Q: What is the starting design, and how does it sit?

A: It is a nanobody against aspartate 1-decarboxylase from Rhodospirillales. All structures and effects here are computed, with designs judged at their predicted interface, not measured.

Target: MIMRSVMAVKLHGLCVTRCELLYSGSITLPPPIMESAQLSYGDMVSIYNFNNGARYDTYVIEGSDDKTIGINGPSARLCYKGDRIVVAQYVVTDEKINPRVLFFDDQNREVEFESVF

Starting nanobody: QVKLEESGGGLVQAGGSLRLSCAASGRTESIILMGWFRQTPGKERELVAAIFWDDGSTHYADSVKGRFTISRDNAKSTVYLQMNSLKPEDTAVYYCAAVDLIGRNSYWGPGTQVTVSS

Modelled complex:
Amino acid sequence: MIMRSVMAVKLHGLCVTRCELLYSGSITLPPPIMESAQLSYGDMVSIYNFNNGARYDTYVIEGSDDKTIGINGPSARLCYKGDRIVVAQYVVTDEKINPRVLFFDDQNREVEFESVF
Amino acid sequence: QVKLEESGGGLVQAGGSLRLSCAASGRTESIILMGWFRQTPGKERELVAAIFWDDGSTHYADSVKGRFTISRDNAKSTVYLQMNSLKPEDTAVYYCAAVDLIGRNSYWGPGTQVTVSS
Repeated sequence: MIMRSVMAVKLHGLCVTRCELLYSGSITLPPPIMESAQLSYGDMVSIYNFNNGARYDTYVIEGSDDKTIGINGPSARLCYKGDRIVVAQYVVTDEKINPRVLFFDDQNREVEFESVF
Repeated sequence: QVKLEESGGGLVQAGGSLRLSCAASGRTESIILMGWFRQTPGKERELVAAIFWDDGSTHYADSVKGRFTISRDNAKSTVYLQMNSLKPEDTAVYYCAAVDLIGRNSYWGPGTQVTVSS
């Protein structure tokens, strides 16, 4: 039995709406996105920034509205409002799993994959 | 700014194979996603397969899973669609598409005909 780190969730193409340097390190996600992704408060995620190539880890906190994608804390130095990102969760398992991959338009609405084209 | 050109279409008997190629040229460095769509007359265009440029992960329509494979050439801005175990219902015009998410542009090729005879 070999345990492997595998991707469980990928949120593709989220648009950063807020960078808040003077907060605890985290990413703020809207509750509807967290529900669709099956992410919970405190889950560790990896952030990949398409605009500048930055890659870092942080944890999820729940937003108070349906629109805010917030990069909080020191990681705010690694983003600008409007940057496009991937949010990925990895889990350690011996099972083969199919990741949940969700796609977003530039207004952070979940869309069918075809609509990304 | 980006041009896509498909090749490899043609006529093939059921159970046969074809390999489609799509070459991207121009300002390709911001392309994050490429894929294949197909369309038959009188029907909506449907996604066949796609590949993410950042991590190489792939996505397939259920109707082609296990039969079609999308891949890319590490040295070129080219994607391929290997189509095996072809069926008459795979007959369509196949279009290559590419996405520049940062620039908010999508690009489409002119299409290549694939015809599968029974």

Numbering runs sequentially along each chain, not by an antibody scheme. The binder's CDRs and framework surround the target's helical F113 and the nearby F117. CDR1, CDR2 and CDR3 also reach target F50, and salt bridges form with target K10 and D106.

Q: The first trial makes F52->P and R104->Y. In CDR2, F52 packs on target H12, F103 and F113. In CDR3, R104 pairs with target D106, near the like-charged target R84. What happens?

A: It is a predicted loss, with no reliable pose. Removing both hydrophobic packing and a salt bridge may explain it.

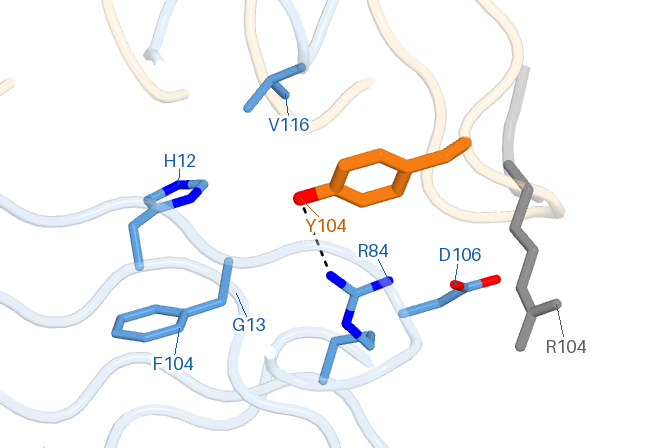
R104->Y near target R84 and D106, with the old side chain gray, the new one orange and target residues blue. In every panel, a dashed line is a polar contact in that particular model; the discussion ignores those that don't recur across predictions.

Q: What about F52->N with R104->Y, altering those same contacts?

A: This is also a poorer predicted binder, without a dependable pose. Polar asparagine may suit the hydrophobic patch badly, but the shared tyrosine could account for both results.

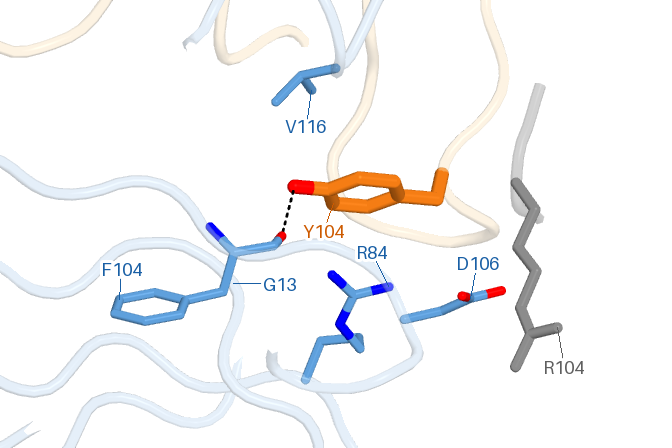
R104->Y near target G13, R84 and D106.

Q: I32 in CDR1 touches target F50, and D55 in CDR2 forms a salt bridge with target K10. How do I32->A and D55->Q fare?

A: They are expected to hurt, and the placement becomes uncertain. Neutral glutamine cannot keep the charge pair, a plausible cause.

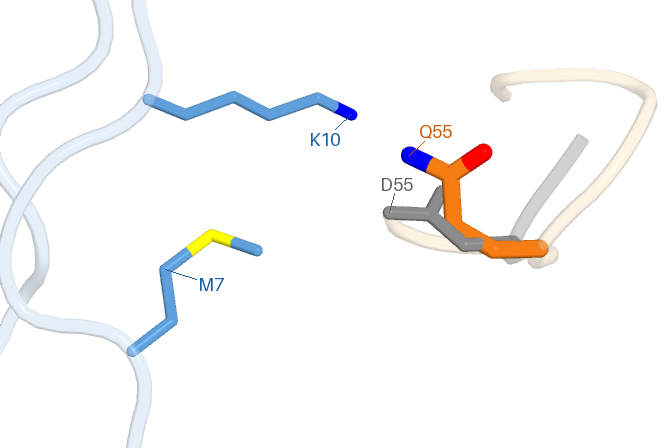
D55->Q laid onto the earlier pose, with target M7 and K10.

Q: And S57->F with H59->W in CDR2? S57 grazes target K10, and H59 rests on target F113.

A: The pair is predicted to boost binding and becomes the incumbent. F57 reaches target M7, P99 and V101, W59 stays on F113, and binder L47 picks up target F117. The larger rings probably bury more hydrophobic surface.

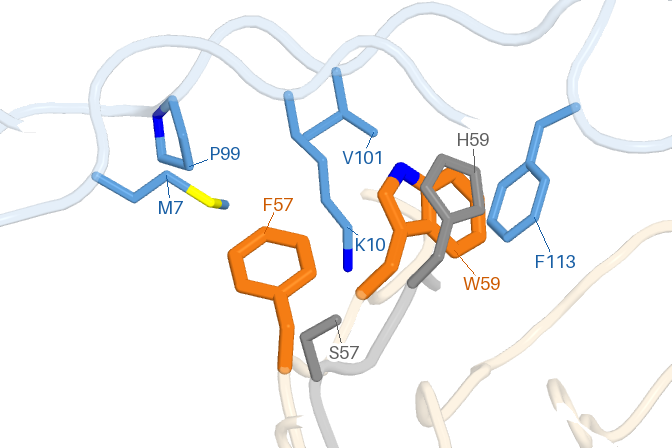
S57->F and H59->W with target M7, P99, V101 and F113.

Q: L33 in CDR1 lies against target F113 and F117, and F57 covers its new patch. What follows L33->T and F57->Y?

A: The variant is predicted to bind more weakly. T33 keeps only target F117, and Y57 only target V101. Shortening one side chain and adding a hydroxyl to the other seems to thin the nonpolar packing.

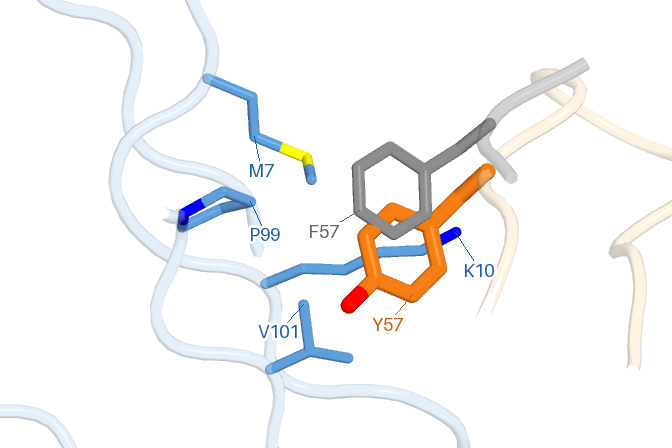
F57->Y with target M7, P99 and V101.

Q: What of I32->N and I102->V? Both isoleucines touch target F50, and I102 in CDR3 also meets target N51.

A: They give a predicted gain and are carried forward. Both keep their partners, while binder L101 adds packing on target H12 and a backbone hydrogen bond to target R84. Perhaps CDR3 settles closer, though neither mutation can be credited alone.

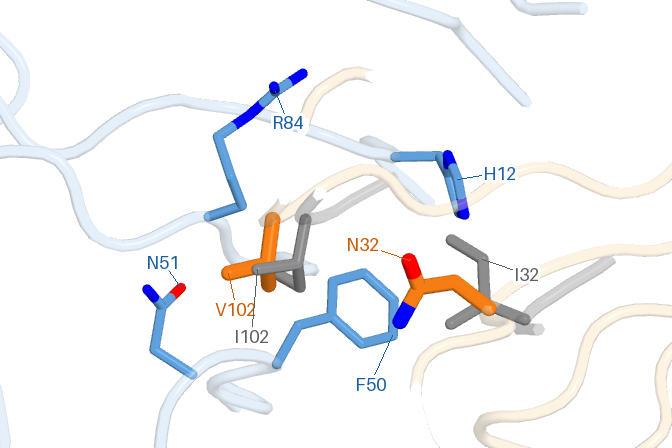
I32->N and I102->V with target H12, F50, N51 and R84.

Q: In CDR3, A97 touches target F117, and L101 sits among target H12, F50 and R84. How about A97->L and L101->Q?

A: This is a far poorer predicted binder, with no trustworthy pose. Leucine may crowd target F117, and glutamine may serve a nonpolar contact badly.

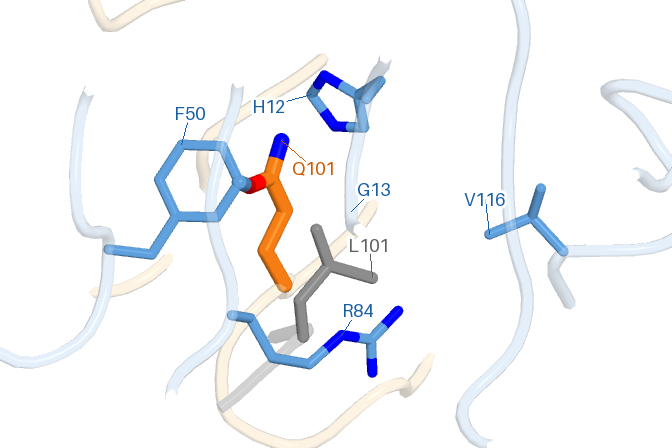
L101->Q with target H12, F50 and R84.

Q: G35 in CDR1 just brushes target F117, and D55 pairs with target K10. What do G35->P and D55->A do?

A: They bring a large predicted loss and no settled pose. Proline could distort the backbone, and alanine gives up the charge.

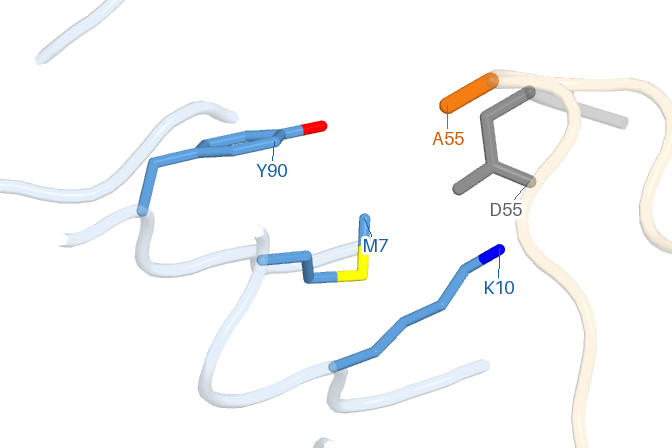
D55->A with target M7, K10 and Y90.

Q: Next come L101->R and V102->L, where the old residues share target F50 and respectively meet target R84 and N51. The outcome?

A: They are predicted to diminish binding sharply. L102 keeps its partners. R101 touches target F50 and hydrogen-bonds to its backbone, but loses H12 and R84, possibly repelled by the latter's positive charge. Binder D54 also loses a salt bridge to target K10.

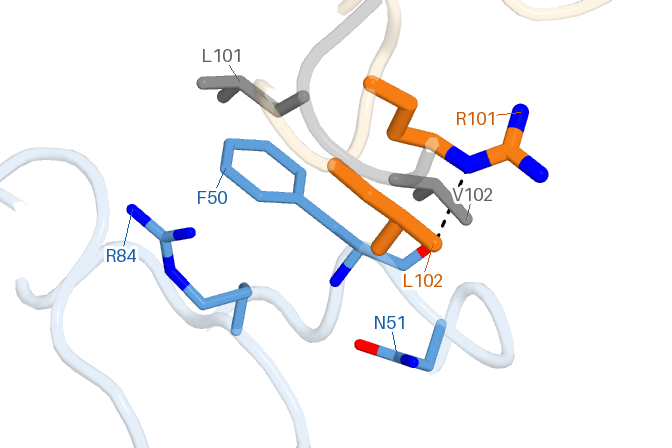
L101->R and V102->L with target F50, N51 and R84, the old binder laid onto the new pose.

Q: G35 and A97 both border target F117. What comes of G35->E and A97->S?

A: They are expected to hurt greatly, and no convincing pose emerges. Charged or polar groups are probably unwelcome so near that ring.

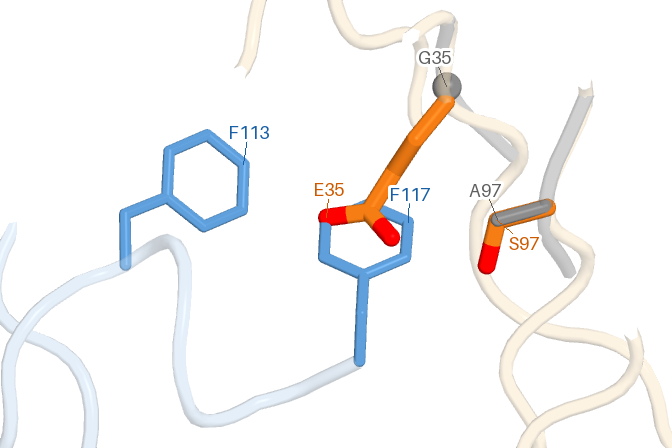
G35->E and A97->S laid onto the earlier pose, with target F113 and F117.

Q: A50 in CDR2 touches target F113, and V99 in CDR3 touches target V116 and F117. How do A50->F and V99->Y compare?

A: The design is predicted to bind much more weakly. Both rings keep those partners, and the one at position 50 adds target F103. But binder F37, L47 and F52 lose target E114, F117 and F113 respectively. Despite new contacts elsewhere, the bulk appears to displace the central packing.

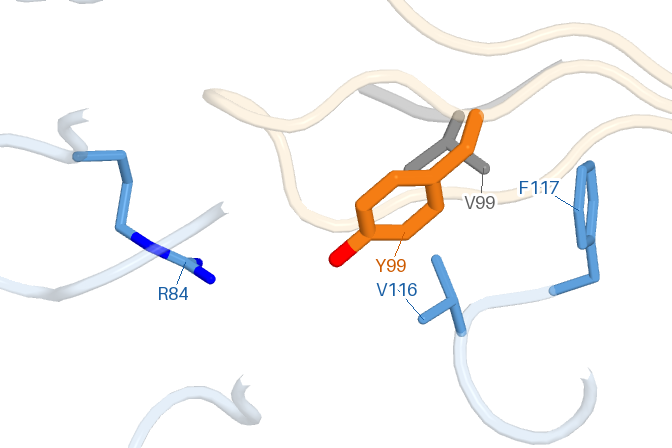
V99->Y with target R84, V116 and F117.

Q: And L33->R with S106->Q? L33 covers target F113 and F117, and S106 in CDR3 touches F117.

A: The result is a large predicted loss. R33 still meets both rings, Q106 hardly reaches target F117, and neighbouring contacts reshuffle. Placing a charge against this hydrophobic patch is likely costly.

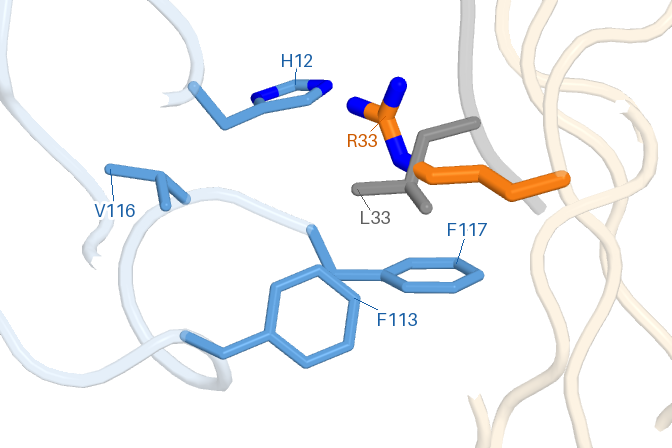
L33->R with target H12, F113, V116 and F117.

Q: What about R104->M and S106->A, where the old residues meet target D106 and F117 respectively?

A: This is a poorer predicted binder. Both still touch their partners, but methionine cannot form the salt bridge, which may be the reason.

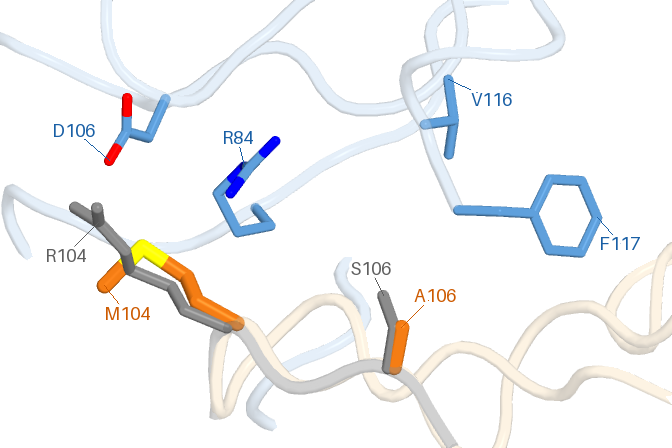
R104->M and S106->A with target R84, D106, V116 and F117.

Q: V99 packs on target V116 and F117, with S106 also against F117. What do V99->H and S106->H bring?

A: They are predicted to diminish binding. H106 hydrogen-bonds to the backbone of both target residues, but H99 and binder W108 lose F117, and L101 loses its bond to target R84. The new bonds apparently fail to repay those losses.

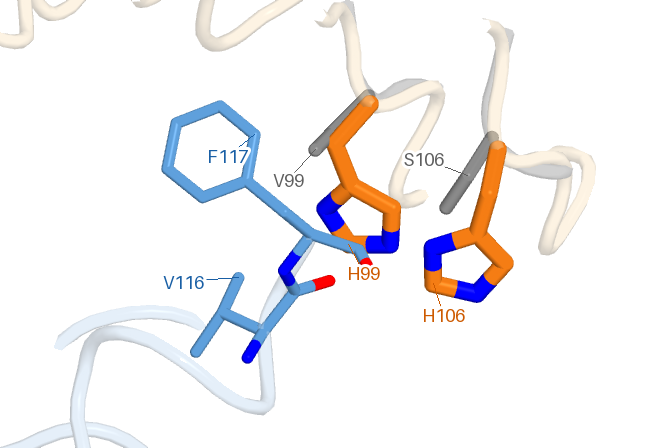
V99->H and S106->H with target V116 and F117.

Q: W59 rests on target F113, and L101 meets target H12, F50 and R84. How do W59->H and L101->I fare?

A: They are expected to hurt. H59 retains target F113, but I101 loses target H12 and the backbone bond, and binder L47 leaves target F117. A smaller ring and a differently branched side chain may each fit less snugly.

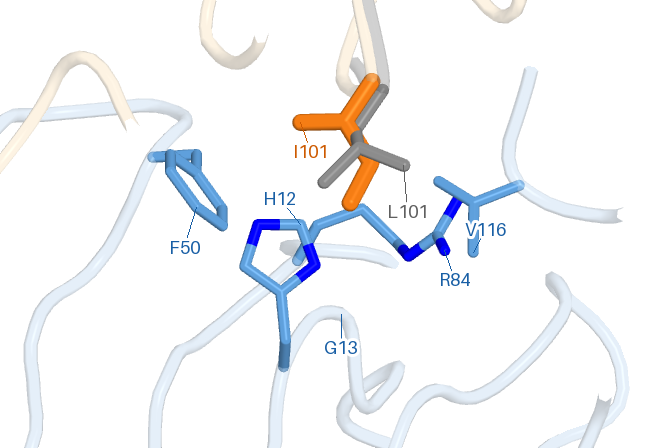
L101->I with target H12, F50 and R84.

Q: A50 touches target F113, while F52 now packs on target K10, H12, F103 and F113. What happens with A50->G and F52->L?

A: The variant is predicted to bind more tightly and becomes the incumbent. G50 scarcely touches target F113, L52 keeps all but K10, and binder L33 gains target V116. Less bulk may let the target's helix settle in, but other contacts disappear too, so the explanation is incomplete.

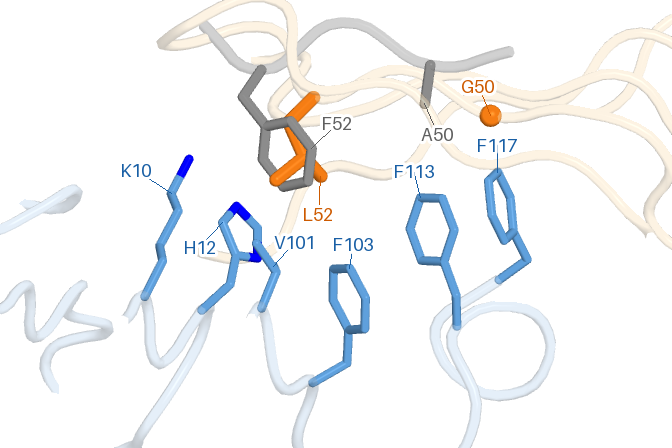
A50->G and F52->L with target K10, H12, F103 and F113.

Q: Which design is best overall?

A: That one, a far better predicted binder than the start, with a confidently modelled interface. It carries I32->N, A50->G, F52->L, S57->F, H59->W and I102->V.

Final nanobody: QVKLEESGGGLVQAGGSLRLSCAASGRTESINLMGWFRQTPGKERELVAGILWDDGFTWYADSVKGRFTISRDNAKSTVYLQMNSLKPEDTAVYYCAAVDLVGRNSYWGPGTQVTVSS

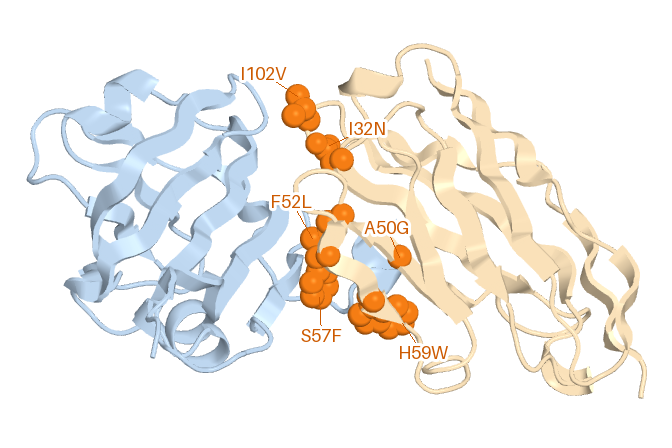
The whole final complex, with the target pale blue, the binder pale orange and side chains that differ from the start as orange spheres.

Q: What does this target want from a binder?

A: The predictions favor hydrophobic packing around target F113, V116 and F117, supplied by binder L33, F37, L47, L52, W59 and V99, with small residues at binder positions 35, 50 and 97. They favor binder F57 against target V101 and F103, L101 and V102 against target F50, and acidic D54 and D55 facing target K10. Every variant replacing binder R104 is a predicted loss, although the final model no longer shows its salt bridge.

They disfavor charge or polarity against the aromatic patch, extra bulk at the small positions, and a positive charge at binder position 101. Because the mutations come in pairs, each single-position preference remains an inference.